The starting design is a 121-residue nanobody (VHH) that sits against a globin from Chitinophaga, using all three CDRs and part of its framework. The target sequence may be a single domain of that protein. All structures and binding outcomes described here are computed, and none has been tested by experiment.

Target sequence: MAQKETRVITVVDQKITGLPRGTYALLELYCTDLDCDCRNVYINVINQAFDAPLATISYGWEELAFYKEWMGGDDEMLAEFKGPALTTFATQSQFAQRWLEILTDILNTDVAYVNRLQQHYQLVKTSIKDKQIKK

Starting nanobody: QVQLQESGGGLVQAGGSLRLSCAASGRTDVIYYMGWFRQAPGTEREFVAAINWNDGSTYYADSVKGRFTISIDKAKNTVYLQMNSLKPEDTAVYYCAAITRSPDHPPKRYWGQGTQVTVSS

In silico complex, binder last:
Amino acid sequence: MAQKETRVITVVDQKITGLPRGTYALLELYCTDLDCDCRNVYINVINQAFDAPLATISYGWEELAFYKEWMGGDDEMLAEFKGPALTTFATQSQFAQRWLEILTDILNTDVAYVNRLQQHYQLVKTSIKDKQIKK
Amino acid sequence: QVQLQESGGGLVQAGGSLRLSCAASGRTDVIYYMGWFRQAPGTEREFVAAINWNDGSTYYADSVKGRFTISIDKAKNTVYLQMNSLKPEDTAVYYCAAITRSPDHPPKRYWGQGTQVTVSS
């Protein structure tokens, strides 16, 4: 299910896009702690030709007010948590800023994709809860 | 996995001072932010102060600016909240919080057990 719902982007023209040609997958990472209500995802931009993600992007699908309650602080501090933003601790490729621009557009315009991120978050939490109950 | 232990709460007269401490243990290498929240009976938990673990940048709620100071001691994995000019409205349970992150893990929040601060008139 997760693999079939993974977003894939094919880049055909490097001169127009500024990105190497090829197929990129937008892999999702979620928190597995049942007691953490973070409502966040890391999106890793993966291309098989590269040994590491070309970008790691943090994104929260709730409004800024949610993250203000969750972490506190002012709007500048919260911008990194709400995102979309490149994570400061991950190694980012020279293409990461372009991928951030692309992902920002997708996250702002593709409601179905954002809904799927939320569904996958809930599926991860449900899977962990079921394992704790059965084990 | 991070464990947080607060200390330093108590009873103090208005105008007085207290210093709260929060010691972190476990996977402290992935701590990104630490901070303090407080909750009075019948209210929602509210942000008080936070500090960026790496660069030391600080953030304060408007209600405590100029009176409270957050600081860290990385050698002890401890965050402090110096509370001066305390008022009865500062009475609350104060909770330490930590935000962690790593290349493999989205941001995760941890709470301490809380420490009571009571400011009498």

Residues are numbered sequentially along each chain, not by an antibody scheme. Binder Tyr33, Phe37, Ala50 and Ile99 cover a hydrophobic helical patch made of target Trp70, Met71, Met77 and Phe81, while binder Phe47 and Tyr59 lie along the target loop from Gly72 to Asp74. CDR3 extends toward target Leu29, Cys31, Tyr42 and Phe89. Salt bridges join binder Arg101 to target Glu80 and binder Lys108 to target Asp33, and binder Arg109 hydrogen-bonds to the backbone of target Trp70.

The first mutant carries Ser102Met in CDR3. Relative to the starting design, its predicted affinity is neither raised nor lowered. Serine only grazes target Tyr42 and Phe89, and the longer methionine does no more. A backbone hydrogen bond between binder His105 and target Tyr42 disappears at no evident cost. The edit is not kept.

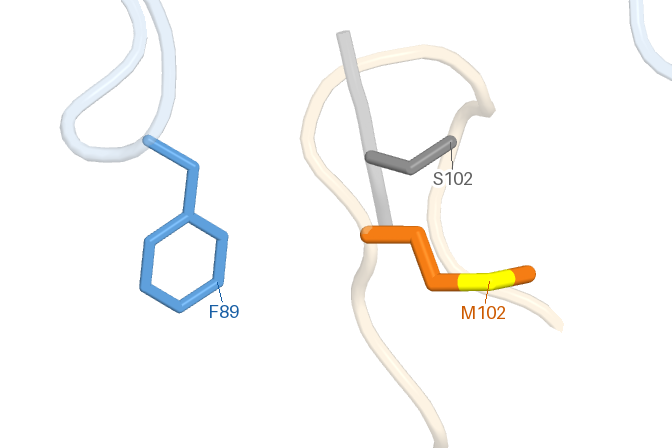
Ser102Met beside target Phe89, with the old side chain in gray, the new one in orange and target residues in blue, as in all close-ups. Here and below, any dashes link polar atoms that lie close in one sampled model; some don't hold up in repeat predictions, and the text doesn't count them.

The predicted effect of Pro107Gln on binding, judged against the starting design, is neutral. This CDR3 proline rests on target Tyr42 and Phe81, whereas glutamine meets Asn40, Trp70 and Phe81. Binder Pro106 gains contact with target Asn40 and Val41, but binder Arg101 loses its salt bridge to target Glu80. Gains and losses may cancel, and the starting design stays.

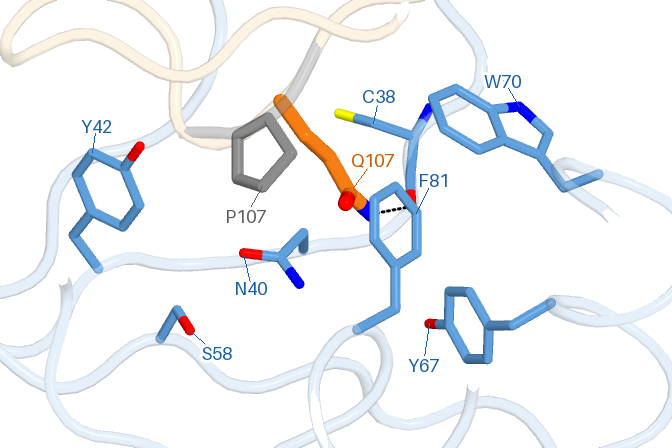
Pro107Gln among target Asn40, Tyr42, Trp70 and Phe81.

For the CDR3 mutant with Pro103Thr and Pro107Leu, the modelled strength of binding persists. Threonine keeps the contact with target Phe89, and leucine trades target Tyr42 for Trp70 and Met71 while retaining Phe81. However, binder Tyr33 leaves target Met71, binder Ile99 leaves target Trp70, and the Arg101 salt bridge is again lost. Leucine seems to take over surface its neighbors already covered. Neither edit is kept.

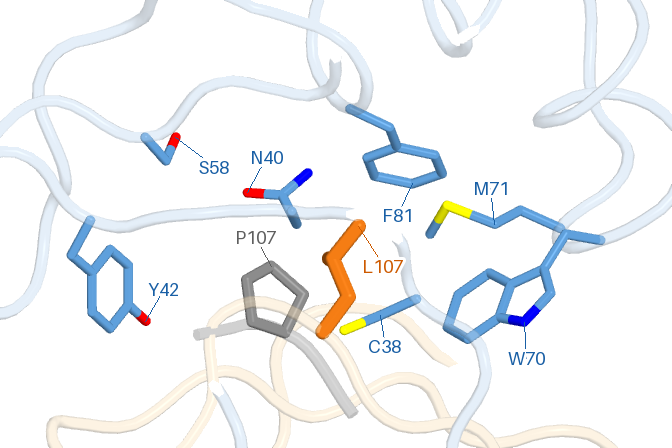
Pro107Leu with target Tyr42, Trp70, Met71 and Phe81.

With Ser102Val and Pro106Arg, both in CDR3, the predicted interaction is undermined. The mutant cannot be placed reliably on the target, so its contacts are unknown. Pro106 had fitted against target Leu29, Tyr30 and Tyr42, and a flexible, charged arginine may suit that surface poorly, although the valine could also contribute. Both edits are dropped.

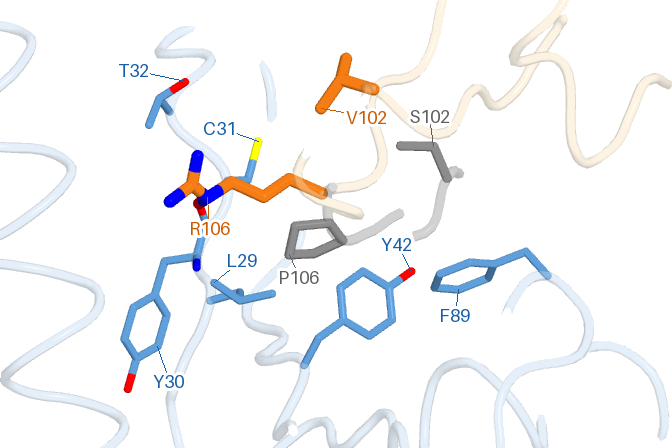
Pro106Arg and Ser102Val with target Leu29, Tyr30, Tyr42 and Phe89.

Consider Ala50Val in CDR2 together with Ile99Val in CDR3. Relative to the starting design, predicted affinity is raised. Position 50 still touches target Met77, and position 99 still touches target Trp70, Met71 and Phe81. One side chain grows as the other shrinks, which may refine the fit to the hydrophobic patch, but the unchanged partners do not reveal which edit matters. This mutant becomes the best design so far.

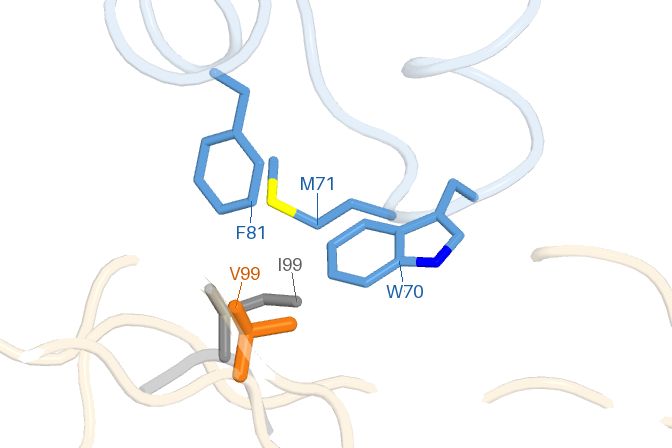
Ile99Val against target Trp70, Met71 and Phe81.

The computed effect of Ser102Trp and Asp104Phe in CDR3, judged against the best design so far, is a reduction in binding. Tryptophan, like serine, merely brushes target Tyr42 and Phe89, while phenylalanine settles against target Leu29, which aspartate hardly reached. These contacts do not explain the decline, though leaving large aromatic groups partly exposed may be costly. The pair is discarded.

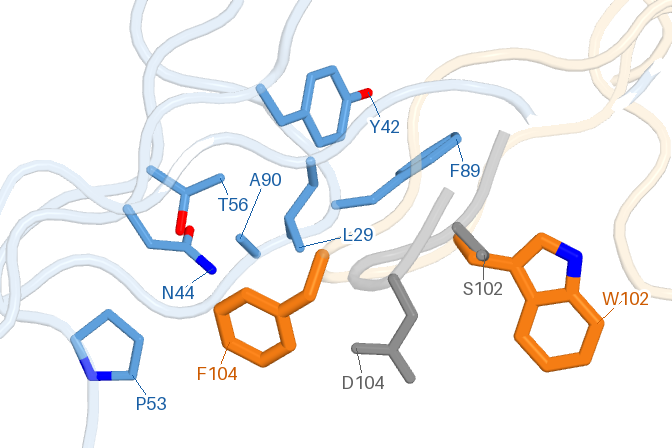
Asp104Phe and Ser102Trp near target Leu29, Tyr42 and Phe89.

For the Val50Met mutant, the predicted strength of binding shrinks. Valine lies against target Met77, whereas methionine turns to Met71, and binder Val99 loses contact with target Phe81. The longer side chain probably crowds the patch and disturbs the packing nearby. Valine is retained.

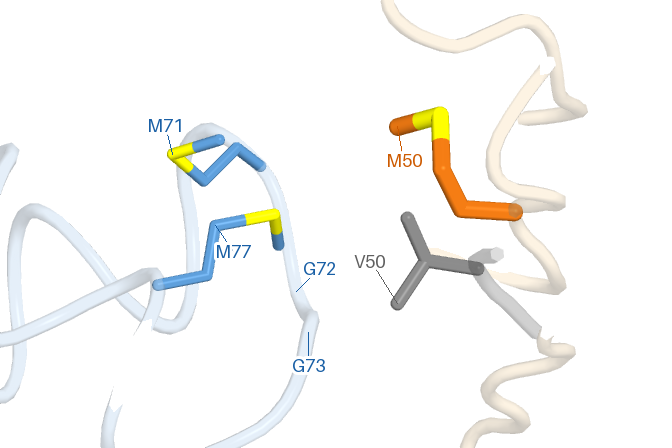
Val50Met beside target Met71, Gly72, Gly73 and Met77.

With Arg101Pro in CDR3, the modelled interaction is undisturbed in strength. Proline keeps the contact with target Phe89 but gives up the salt bridge to Glu80 and the hydrogen bond to Thr88. Among other shifts, binder Tyr32 reaches target Phe89 and binder Ser102 gains a backbone hydrogen bond with target Tyr42, which may compensate. The salt bridge thus appears replaceable, but the edit is not carried forward.

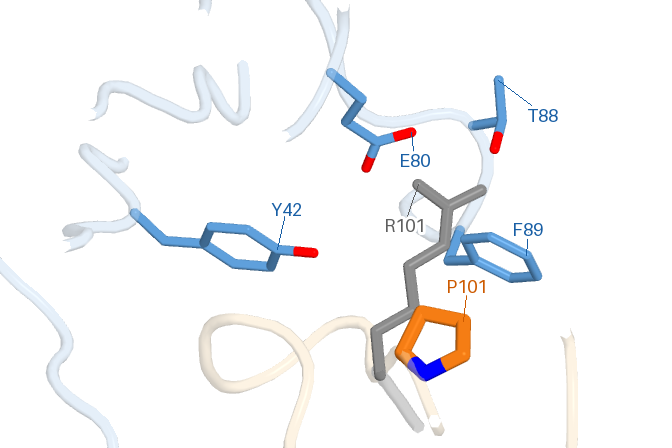
Arg101Pro with target Tyr42, Glu80, Thr88 and Phe89.

Consider next Val99Leu with Arg101Phe, both in CDR3. Predicted affinity falls far below that of the best design so far, and no dependable binding geometry emerges. Leucine may fit less well than valine among target Trp70, Met71 and Phe81, and phenylalanine cannot pair with target Glu80. Since proline is tolerated at 101, side-chain shape is a likelier cause than lost charge alone. Neither edit is adopted.

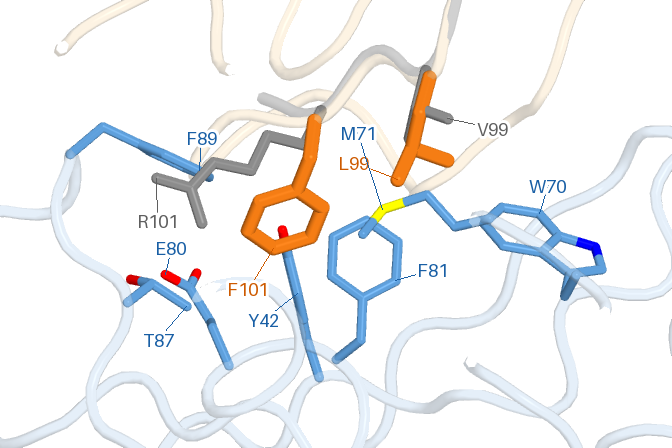
Arg101Phe and Val99Leu, laid onto the earlier design's pose, with target Trp70, Met71, Glu80, Phe81 and Phe89.

The predicted effect of Tyr32Leu in CDR1 and Pro106Lys in CDR3 is a large reduction in binding. Tyr32 had touched target Phe81, and Pro106 target Leu29, Tyr30 and Tyr42, but the mutant's placement is too uncertain to assign new contacts. A long cationic residue at 106 again accompanies a loss, though its share cannot be separated from that of the leucine. Both edits are set aside.

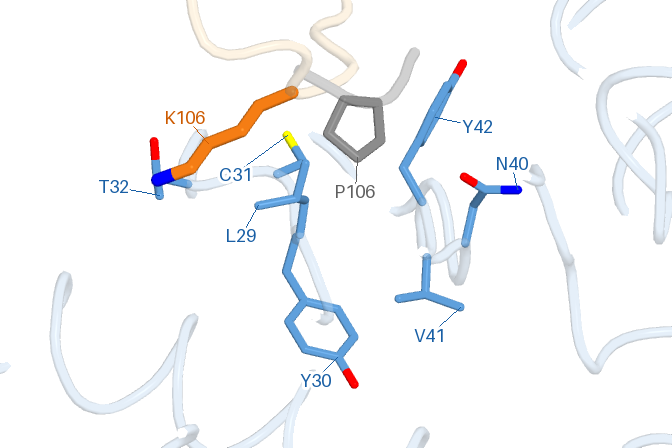
Pro106Lys with target Leu29, Tyr30, Cys31 and Tyr42.

For the CDR3 mutant with Pro106Ile and Arg109Val, the expected strength of binding shrinks sharply, and the complex cannot be modelled with confidence. Isoleucine is nonpolar but lacks the ring that may hold the loop against target Leu29 and Tyr30. The valine side chain, for its part, cannot hydrogen-bond to the backbone of target Trp70. Either change could be responsible, and neither is kept.

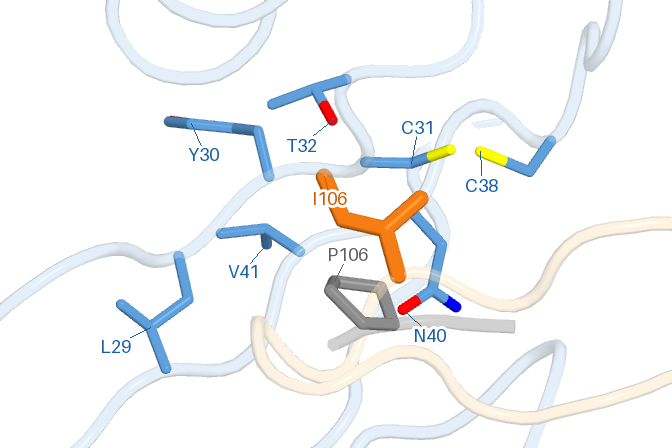
Pro106Ile, laid onto the earlier design's pose, with target Leu29, Tyr30, Cys31 and Asn40.

Due to Ser102Ile and Arg109Lys in CDR3, the computed interaction is undermined. Isoleucine remains at the fringe of target Tyr42 and Phe89, and lysine preserves both the packing on target Trp70 and the hydrogen bond to its backbone. Binder Lys108 does lose contact with target Cys31, but so small a change explains little. The best design so far is unchanged.

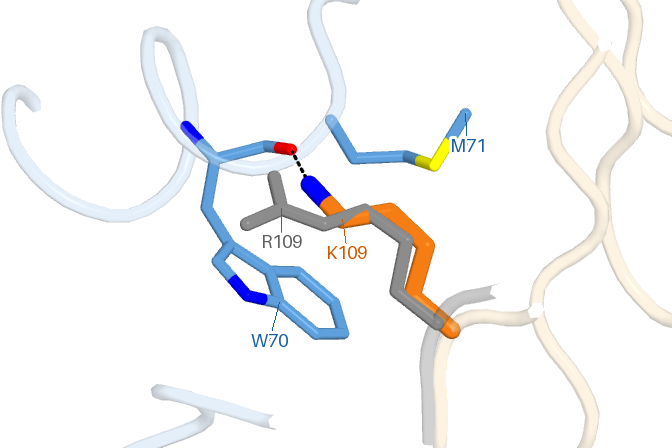
Arg109Lys beside target Trp70 and Met71.

Consider Ser57Gly in CDR2 with Arg109Ser in CDR3. Relative to the best design so far, predicted affinity is greatly lowered, and the mutant finds no trustworthy position on the target. Ser57 had scarcely touched target Met77, whereas Arg109 both lay against and hydrogen-bonded to target Trp70. Shortening the arginine is the more plausible cause, although glycine could also loosen CDR2. The edits are dropped.

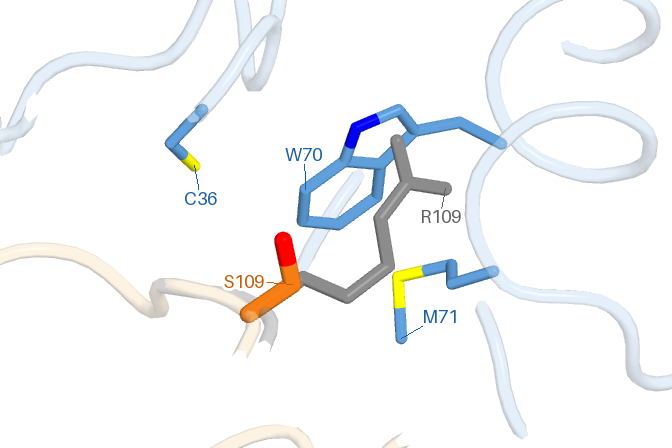
Arg109Ser with target Cys36, Trp70 and Met71.

The modelled effect of Val50Ala and Arg101Gln on binding is a reduction. Back at alanine, position 50 loses target Met77 and has no stable partner. Glutamine stays on target Phe89 but exchanges the links to Glu80 and Thr88 for a hydrogen bond to Tyr42. The result is consistent with a benefit from filling the space at 50, without isolating it. Neither edit is retained.

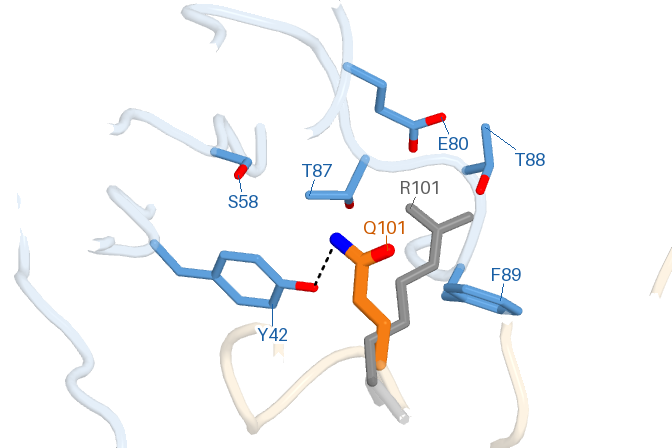
Arg101Gln among target Tyr42, Glu80, Thr88 and Phe89.

For the Tyr32Asp mutant in CDR1, the predicted strength of binding grows. Tyrosine had rested on target Phe81, and aspartate instead meets Phe89. CDR3 resettles: Arg101 lies against target Glu80 and releases Thr88, Pro103 moves from target Phe89 to Ala90, and Pro106 adds target Cys31. Aspartate forms no salt bridge with the target, so the gain may come from a smaller residue making room for this adjustment. The edit joins Val50 and Val99 in the best design so far.

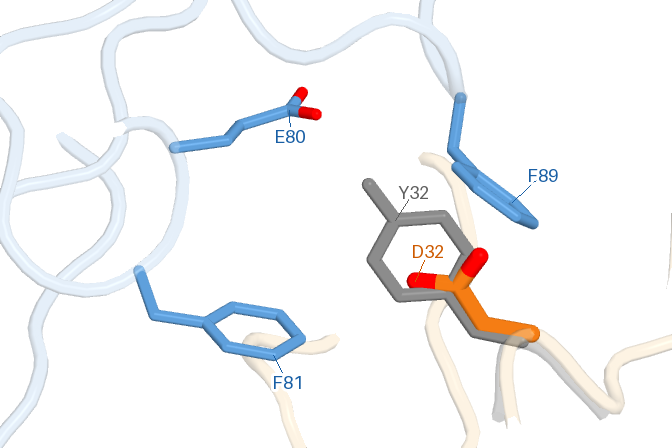
Tyr32Asp near target Glu80, Phe81 and Phe89.

Due to Val50Pro and Asn52Arg in CDR2, the predicted interaction is reinforced. In the Asp32 background, Val50 only skims the target, whereas proline sits against target Gly72 and Met77. Binder Phe37 gains target Trp70, and binder Phe47 reaches target Lys68. Binder Tyr59 hydrogen-bonds to that lysine while leaving target Met77. Position 52 has no lasting target contact before or after, but arginine could act indirectly, so the credit belongs to the pair. Both are carried forward.

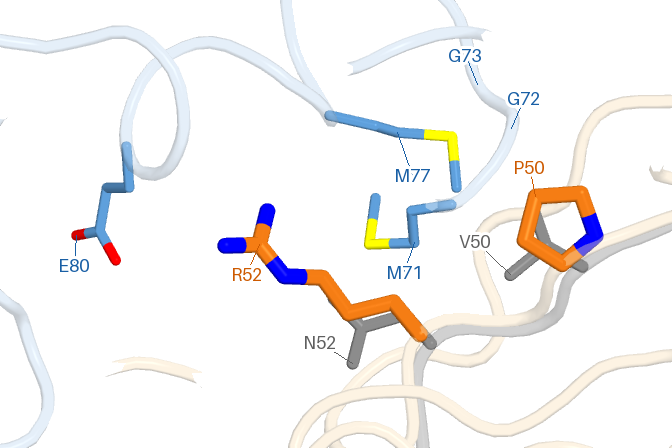
Val50Pro and Asn52Arg with target Met71, Gly72, Met77 and Glu80.

Consider Pro107Phe in CDR3. Relative to the best design so far, predicted affinity is lowered. Phenylalanine keeps proline's contacts with target Trp70 and Phe81 and swaps Asn40 for Glu80. Binder Tyr33 gains a hydrogen bond to target Glu80 but loses Met71 and its bond to the Met77 backbone. Binder Pro50 also leaves target Met77, and binder Asp32 comes close to the like-charged target Glu80. The bulky ring appears to disrupt the surrounding fit, and proline stays.

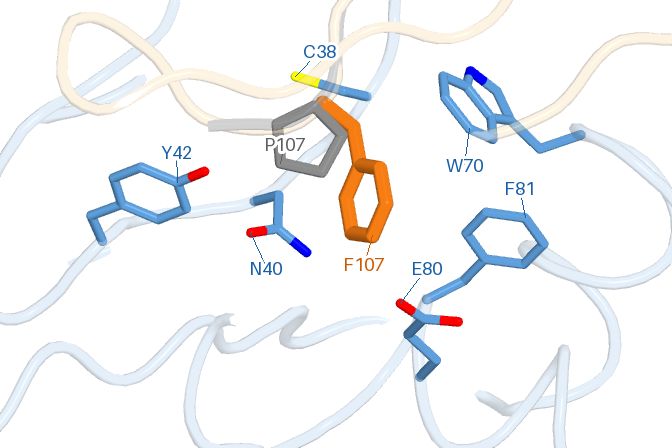
Pro107Phe among target Asn40, Trp70, Glu80 and Phe81.

The best design overall differs from the start by Tyr32Asp, Ala50Pro, Asn52Arg and Ile99Val. It is predicted to bind far better than the starting nanobody, and its interface is modelled with confidence.

Final nanobody: QVQLQESGGGLVQAGGSLRLSCAASGRTDVIDYMGWFRQAPGTEREFVAPIRWNDGSTYYADSVKGRFTISIDKAKNTVYLQMNSLKPEDTAVYYCAAVTRSPDHPPKRYWGQGTQVTVSS

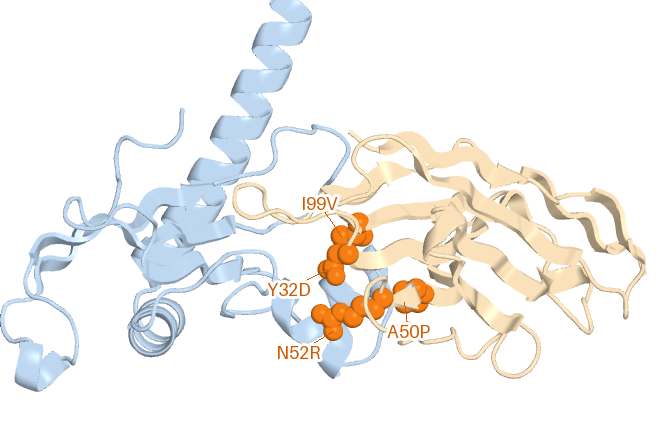
The whole final complex, with the target in pale blue, the binder in pale orange and the side chains that differ from the start as orange spheres.

Against this target, the predictions favor a close fit over added bulk. The patch of target Trp70, Met71, Met77 and Phe81 is best covered by aromatic binder residues at 33 and 37 and compact nonpolar ones at 50, 99 and 107, here proline, valine and proline. Binder Phe47 and Tyr59 extend the interface to target Lys68 and the nearby loop. Aspartate is preferred to tyrosine at binder position 32, and Arg52 is supported only in combination with Pro50.

In CDR3, the predictions favor keeping Pro106 against target Leu29, Tyr30, Cys31 and Tyr42, and Arg109 against target Trp70. Every mutant altering either fares worse, although each also carries another edit. Binder Lys108 pairs with target Asp33 but is untested, while Arg101 pairs with target Glu80 yet can give way to proline. Larger hydrophobic residues at binder position 102 bring no computed benefit. The predictions argue against methionine at 50, phenylalanine at 107, and leucine at 99 combined with phenylalanine at 101.